# Swapping side chains on a minibinder for ribonuclease VapC

The target is ribonuclease VapC from a Thermoleophilaceae bacterium.

Target sequence: MISPDTSVLIAGFVPTHPFHSRAARRLAAVRRDGRLVAHTLAETYAVLTAPGGPYRAGPEAVVDYLEQFLGRPPAALSGSAYADHVRRLSRLALVGGAVYDALIALTATDAGATLVSLDRRAARSYRACGVEAELLN

Starting binder sequence: MTPEEKVKEKFKELFEKVKPELKEDNDEEEDLVIFLTNEFINLGKSLGVDYTEEREEIAKVMREMVRAL

The two are predicted to dock like this:
Amino acid sequence: MISPDTSVLIAGFVPTHPFHSRAARRLAAVRRDGRLVAHTLAETYAVLTAPGGPYRAGPEAVVDYLEQFLGRPPAALSGSAYADHVRRLSRLALVGGAVYDALIALTATDAGATLVSLDRRAARSYRACGVEAELLN
Amino acid sequence: MTPEEKVKEKFKELFEKVKPELKEDNDEEEDLVIFLTNEFINLGKSLGVDYTEEREEIAKVMREMVRAL
């Protein structure tokens, strides 16, 4: 099964995105047999609704959109697994904002899902954790 | 032109634009049907036409279009 990161979910929401068609087609597969990482769910909502951001989407429209992908409960780490993964990141020298990308990748792996991404910078962080994402670009 | 006619015309433009990708990529038939159905319904909403209740009939048409690729 597959799990899209925020880059794919944004592209699927935005009809004028250069990769909209590829994202929306891959999200059809997510809708059928996929699972979101819980952090990715929250991050996508935050990015799409942000008042100072480029999208400024209505909260209800964003929730209605994201609901399509919630056939399975979002994957989340237990508190102890979360702490263990953060300890591991210190040994990999992963710092700053890259921590969130790493936790998304490790959460997807723990849930048995393959990440799909349009964000090559995020994919470098995933690879640093030993996680290879499917790139759509 | 009616709003419904506008939706159909703009959907045709969308379909012709994406058609080369659909022919080249190895998407599952069901996923293409879902994709095209959603694009049609979303286009309808943007033009003031709510096709949500017609999803199943739209999917039948989209399946024919996918099979003709």

Nothing here comes from a binding experiment: every structure and every outcome is a computed prediction.

## 1. Asp31Ser + Leu32Val

Q: In the starting binder, our first reference, Asp31 on helix 2 forms a salt bridge with target Arg32 and rests against target Ala28 and Ala29. Its neighbour Leu32 grazes target Arg25. If I may ask, does Asp31Ser + Leu32Val loosen the binder's hold?

A: Yes, the predicted hold is far weaker. The mutant cannot be placed reliably on the target, so its contacts are unknown. Losing the salt bridge is a plausible cause, though valine also suits a helix less well than leucine.

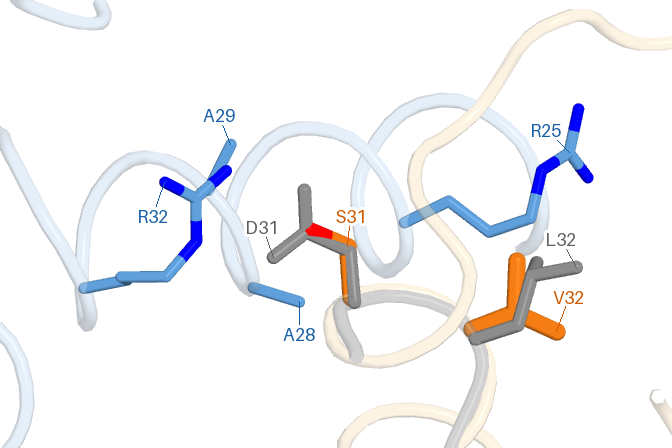
Asp31Ser + Leu32Val laid onto the reference pose, with old side chains in gray, new ones in orange, and target Arg25, Ala28, Ala29 and Arg32 in blue. Dashes in these pictures mark polar contacts in a single prediction; the text follows the consensus of the predictions, so the two can differ.

## 2. Ile34Thr

Q: Binder Ile34, on helix 2, sits against target Ala28. What happens to binding if we go with Ile34Thr?

A: Very little; predicted binding is roughly unchanged. Thr34 still meets target Ala28, probably because threonine branches near the backbone just as isoleucine does. With nothing gained, the reference keeps Ile34.

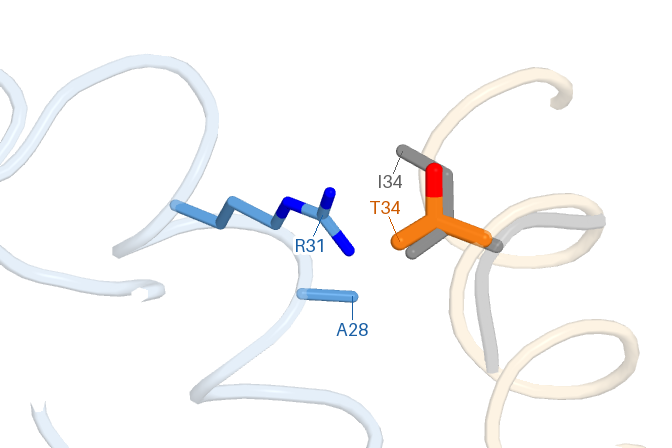
Ile34Thr beside target Ala28 and Arg31.

## 3. Leu14Tyr

Q: Binder Leu14, on helix 1, has no lasting contact with the target. Does the Leu14Tyr mutant bind less well than the reference?

A: No, it is predicted to bind better, and it becomes the reference. Tyr14 brushes target His20 and Ser21, while binder Asp31 loses its contact with target Ala28. The longer, polar-tipped side chain may extend the edge of the interface, although such light contacts are only a tentative explanation.

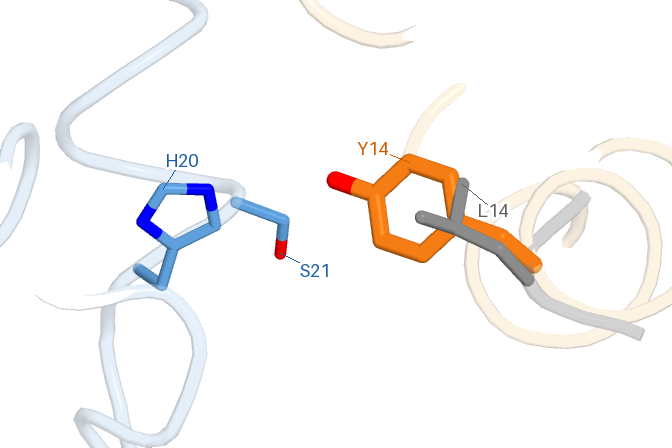
Leu14Tyr with target His20 and Ser21.

## 4. Asn38Thr + Leu47Val

Q: On the binder's helix 2, Asn38 just reaches target Arg31 and Gln68, and Leu47 makes no consistent contact. Which binds more tightly, Asn38Thr + Leu47Val or the reference?

A: The mutant, by a wide predicted margin, so both swaps carry forward. Thr38 skims target Gln68, Val47 stays off the interface, and binder Ile34 gains a contact with target Arg32. The helix may settle more snugly against the target, but neither swap can be credited alone.

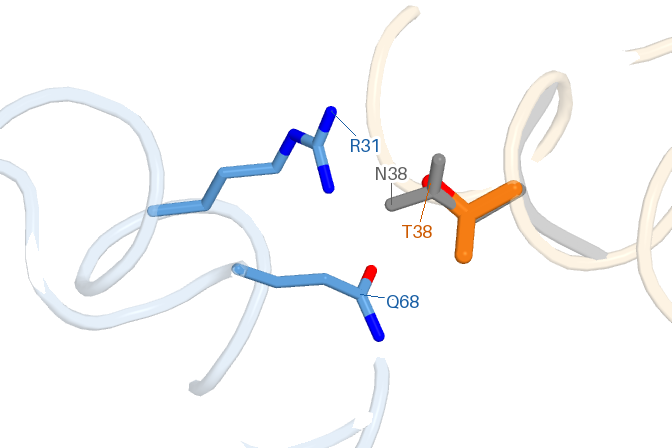
Asn38Thr with target Arg31 and Gln68.

## 5. Asp27Glu + Arg55Phe

Q: Asp27, in the binder's loop, forms a salt bridge with target Arg25. Binder Arg55, on helix 3, lies near another positive charge, target Arg31. What does Asp27Glu + Arg55Phe do to binding?

A: It greatly weakens predicted binding. Yet Glu27 keeps the bridge and presses against target Arg25, Phe55 lies against target Arg31, and binder Thr38 gains a hydrogen bond to that same Arg31. These contacts look favorable and do not explain the loss.

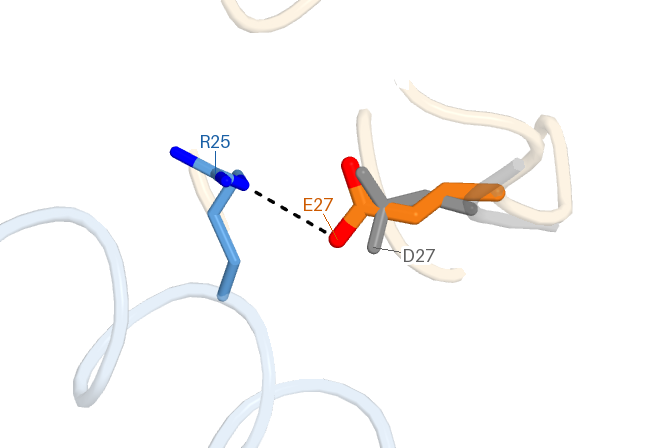
Asp27Glu next to target Arg25.

## 6. Asp27Phe + Phe35Val

Q: Binder Asp27 pairs with target Arg25, while Phe35 on the binder's helix 2 covers target Ser21, Ala24 and Arg25. Does binding rise after Asp27Phe + Phe35Val?

A: No, it is predicted to fall steeply, and no trustworthy bound arrangement emerges. One swap removes a negative charge and the other trades a broad ring for a short side chain. Target Arg25 probably loses both a charged partner and a surface to rest on.

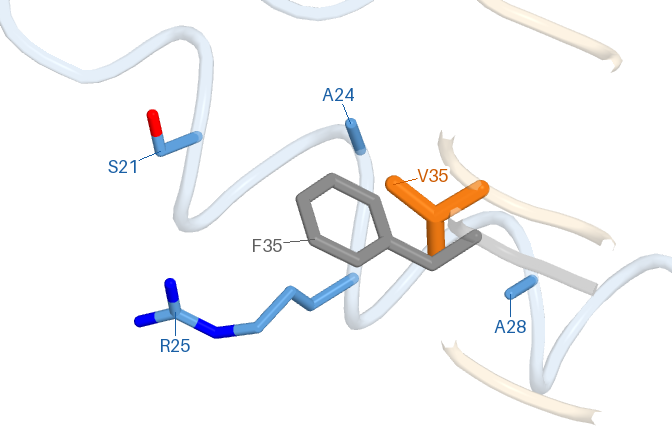
Phe35Val with target Ser21, Ala24, Arg25 and Ala28.

## 7. Arg55Ala

Q: Binder Arg55 sits close to the like charge of target Arg31. May I ask whether Arg55Ala alone reduces the binder's hold?

A: Yes, the computed hold is much reduced. Ala55 has no stable target contact, and binder Thr38 again gains a hydrogen bond to target Arg31. The contacts do not account for the drop. Arginine may support the binder's own fold or charge balance, which would also fit the mutant carrying Phe55.

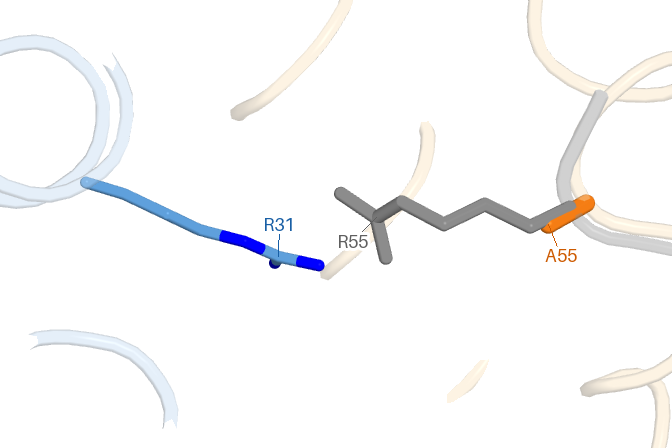
Arg55Ala with target Arg31.

## 8. Asp25Glu + Asp31Glu

Q: Asp25, in the binder's loop, bridges to target Arg25. Binder Asp31 bridges to target Arg32 and touches target Ala29. What happens to binding with Asp25Glu + Asp31Glu?

A: Predicted binding gets much weaker. Glu31 keeps both contacts, and binder Glu28 gains a bridge to target Arg32, but Glu25 only grazes target Arg25. Both swaps preserve charge, so the extra length is the likely problem, perhaps by misplacing the acid at binder position 25.

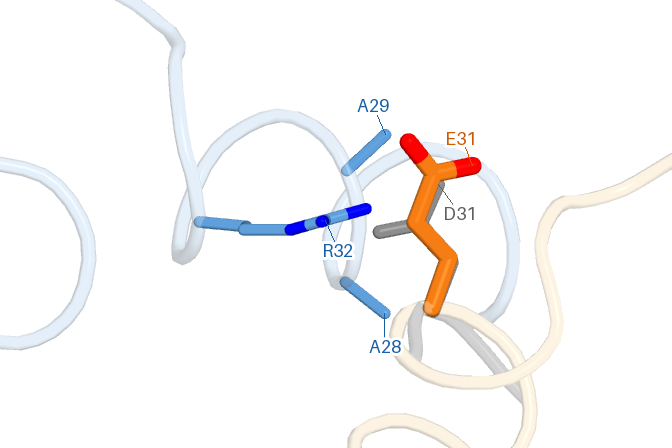
Asp31Glu with target Ala28, Ala29 and Arg32.

## 9. Leu22Ile + Glu28Ser

Q: Binder Leu22, on helix 1, leans on target Arg25, and Glu28 in the binder's loop brushes target Arg32. Does Leu22Ile + Glu28Ser bind less well than the reference?

A: No, it is expected to bind better, and it becomes the new reference. Ile22 now only skims target Arg25, Ser28 has no persistent contact, and binder Glu39 settles against target His20. A small shift in seating or a less crowded set of loop acids might help, but the two swaps' effects cannot be separated.

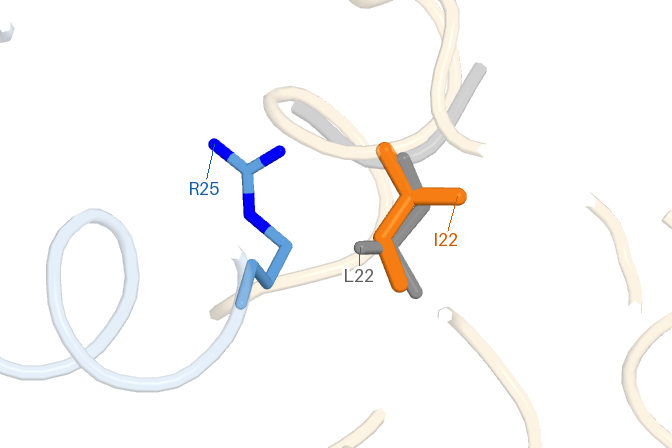
Leu22Ile beside target Arg25.

## 10. Asp31Ile + Phe35Arg

Q: Binder Asp31 touches target Ala29 and pairs with target Arg32, while binder Phe35 lies on target Ala24 and Arg25. Set Asp31Ile + Phe35Arg against the reference: which binds more tightly?

A: The reference does, by far, in the prediction. The mutant finds no dependable position on the target. Removing an acid beside one target arginine and putting a positive charge beside another probably makes a poor electrostatic match, and the aromatic ring is gone too.

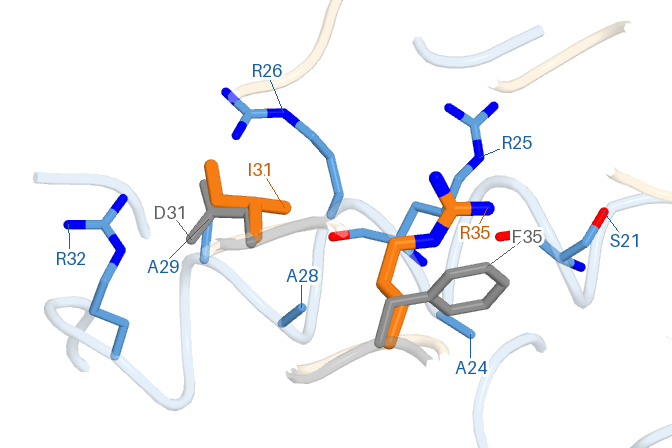
Asp31Ile + Phe35Arg laid onto the reference pose, with target residues including Ala24, Arg25, Ala29 and Arg32.

## 11. Phe11Leu

Q: Binder Phe11, on helix 1, makes no regular contact with the target. What does Phe11Leu do to binding?

A: It sharply weakens modelled binding. Leu11 also stays clear of the target, but binder Glu21 loses its hydrogen bond to target Ser21 and its salt bridge to target Arg25, gaining a backbone hydrogen bond to that arginine instead. The phenylalanine may brace the binder internally so that helix 1 presents Glu21 well.

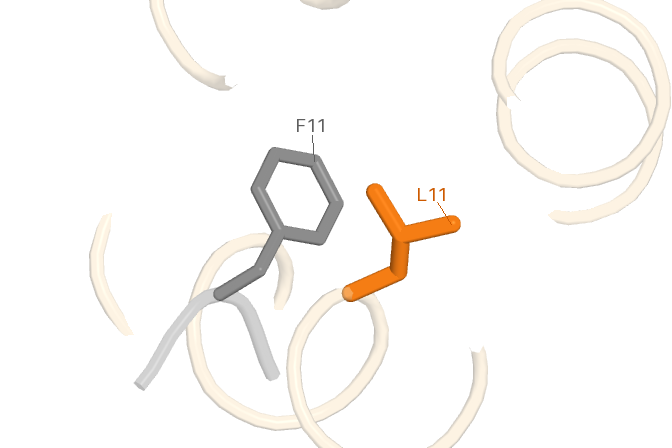
Phe11Leu, with the old binder laid onto the new pose and no target residue near enough to draw.

## 12. Glu21Ala + Ile34Met

Q: Binder Glu21 hydrogen-bonds to target Ser21 and bridges to target Arg25. Binder Ile34 now nestles against target Ala28, Arg31 and Arg32. Does binding rise with Glu21Ala + Ile34Met?

A: No, predicted binding falls a long way. Ala21 hardly reaches target Arg25. Met34 keeps target Ala28 and Arg31, but both it and binder Glu30 stop packing against target Arg32. Alanine cannot replace the acid's polar bonds and methionine may fit less neatly, so either swap could contribute.

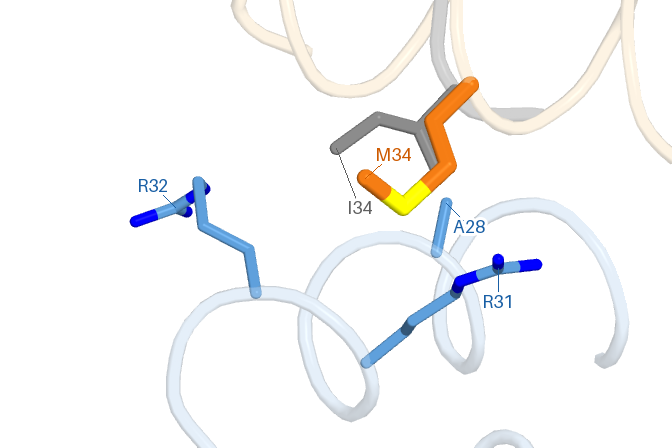
Ile34Met with target Ala28, Arg31 and Arg32.

## 13. Tyr14Leu + Thr38Asn

Q: Binder Tyr14 lightly touches target His20 and Ser21, as binder Thr38 does target Arg31 and Gln68. If you don't mind the question, does Tyr14Leu + Thr38Asn, which restores two starting residues, reduce the hold?

A: Yes, the predicted hold drops greatly. Leu14 loses touch with the target, while Asn38 keeps the same faint contacts. Binder Glu39 no longer packs against target His20, although binder Glu24 and Asp25 gain bridges to target Arg22. This fits the earlier gains and suggests that extra salt bridges need not compensate for a changed fit.

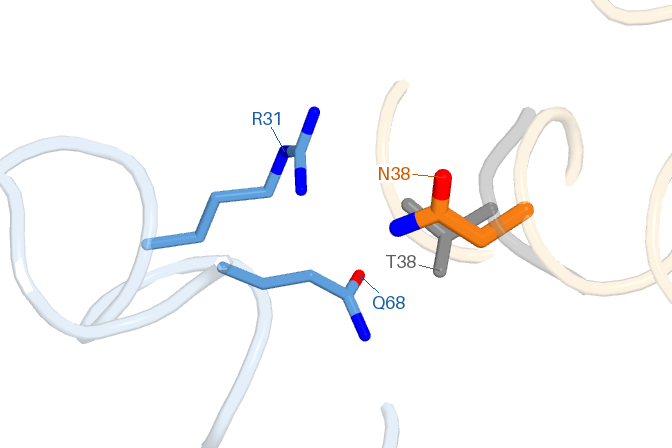
Thr38Asn with target Arg31 and Gln68.

## 14. Glu21Gln + Glu39Arg

Q: Binder Glu21 bonds to target Ser21 and Arg25, and binder Glu39, on helix 2, hydrogen-bonds to and rests against target His20. What happens if we choose Glu21Gln + Glu39Arg?

A: Binding is predicted to get far weaker, and the mutant's placement is too uncertain to read contacts from. Neutralizing one acid and reversing the charge of another likely suits this arginine-rich surface poorly.

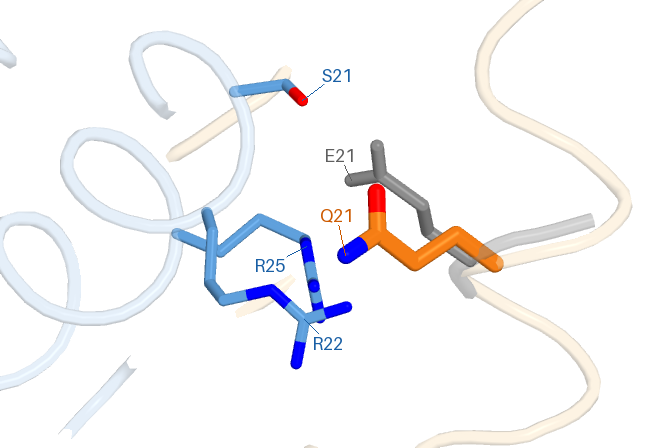
Glu21Gln laid onto the reference pose, with target Ser21, Arg22 and Arg25.

## 15. Glu21Arg + Glu30Lys

Q: Binder Glu21 engages target Ser21 and Arg25, while binder Glu30, on helix 2, lies along target Arg32 and bridges to it. Does Glu21Arg + Glu30Lys bind less well than the reference?

A: Yes, far less well, according to the prediction. Arg21 merely brushes target Arg25, and Lys30 still lies along target Arg32, but both bridges and the hydrogen bond to target Ser21 are gone. Repulsion has probably replaced attraction at both sites.

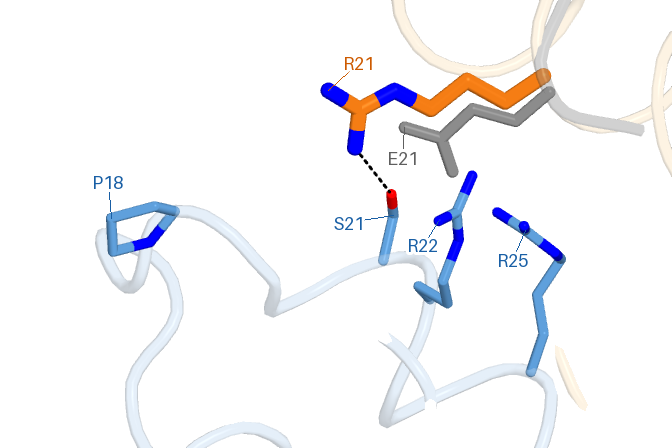
Glu21Arg with target Pro18, Ser21, Arg22 and Arg25.

## 16. Asp27Glu

Q: Binder Asp27 forms a salt bridge from the loop to target Arg25. Between Asp27Glu alone and the reference, which binds more tightly?

A: The reference is predicted to. Glu27 keeps the bridge and adds packing against target Arg25, so the contacts offer no clear reason; the shorter aspartate may better suit the loop's shape. The loss is milder than for Asp27Glu + Arg55Phe, though that mutant had an earlier reference.

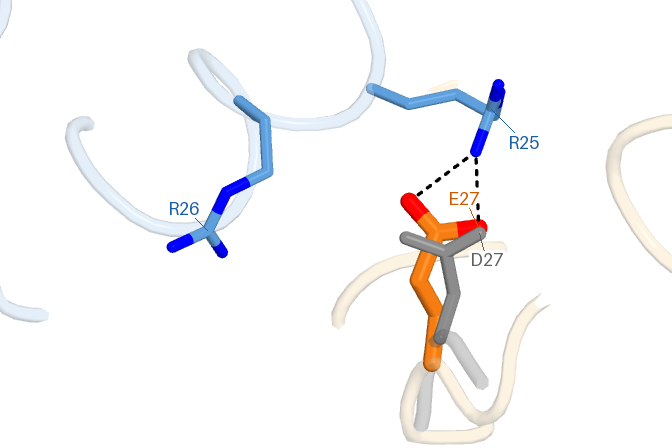
Asp27Glu with target Arg25 and Arg26.

## The best design and what this target wants

The best design comes from mutant 9 and carries Leu14Tyr + Leu22Ile + Glu28Ser + Asn38Thr + Leu47Val. It is predicted to bind far better than the start, with a confidently modelled interface.

Final binder sequence: MTPEEKVKEKFKEYFEKVKPEIKEDNDSEEDLVIFLTTEFINLGKSVGVDYTEEREEIAKVMREMVRAL

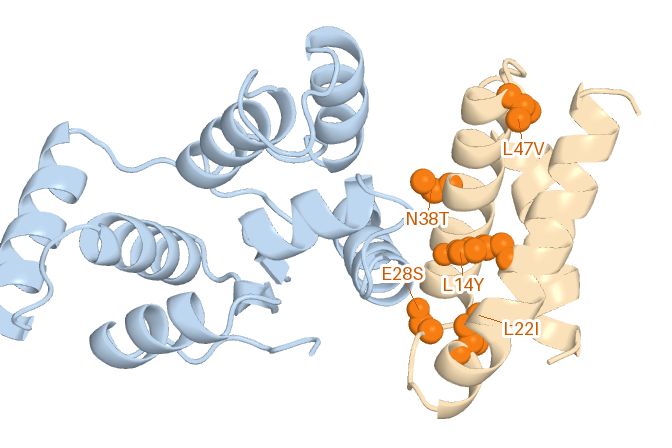
The final complex, with the target in pale blue, the binder in pale orange and side chains that differ from the start as orange spheres.

The predictions favor an acidic face set against the target's arginines. Binder Glu21, Asp25 and Asp27 surround target Arg25, while binder Glu30 and Asp31 pair with target Arg32. Hydrogen bonds link binder Glu21 to target Ser21 and binder Glu39 to target His20. Among these acids sit two hydrophobic side chains: branched Ile34 against target Ala28, Arg31 and Arg32, and aromatic Phe35 against target Ala24 and Arg25. Threonine is tolerated at position 34, at least in the starting binder.

Around this core, the predictions favor binder Tyr14, Thr38 together with Val47, and Ile22 together with Ser28. They also favor keeping binder Phe11 and Arg55, whose value is not apparent from their own target contacts.

They argue against removing or reversing the interface's bridging acids, lengthening the loop aspartates, or giving up the ring at binder position 35. Much of that evidence comes from paired swaps, so it supports the overall pattern more firmly than any single residue.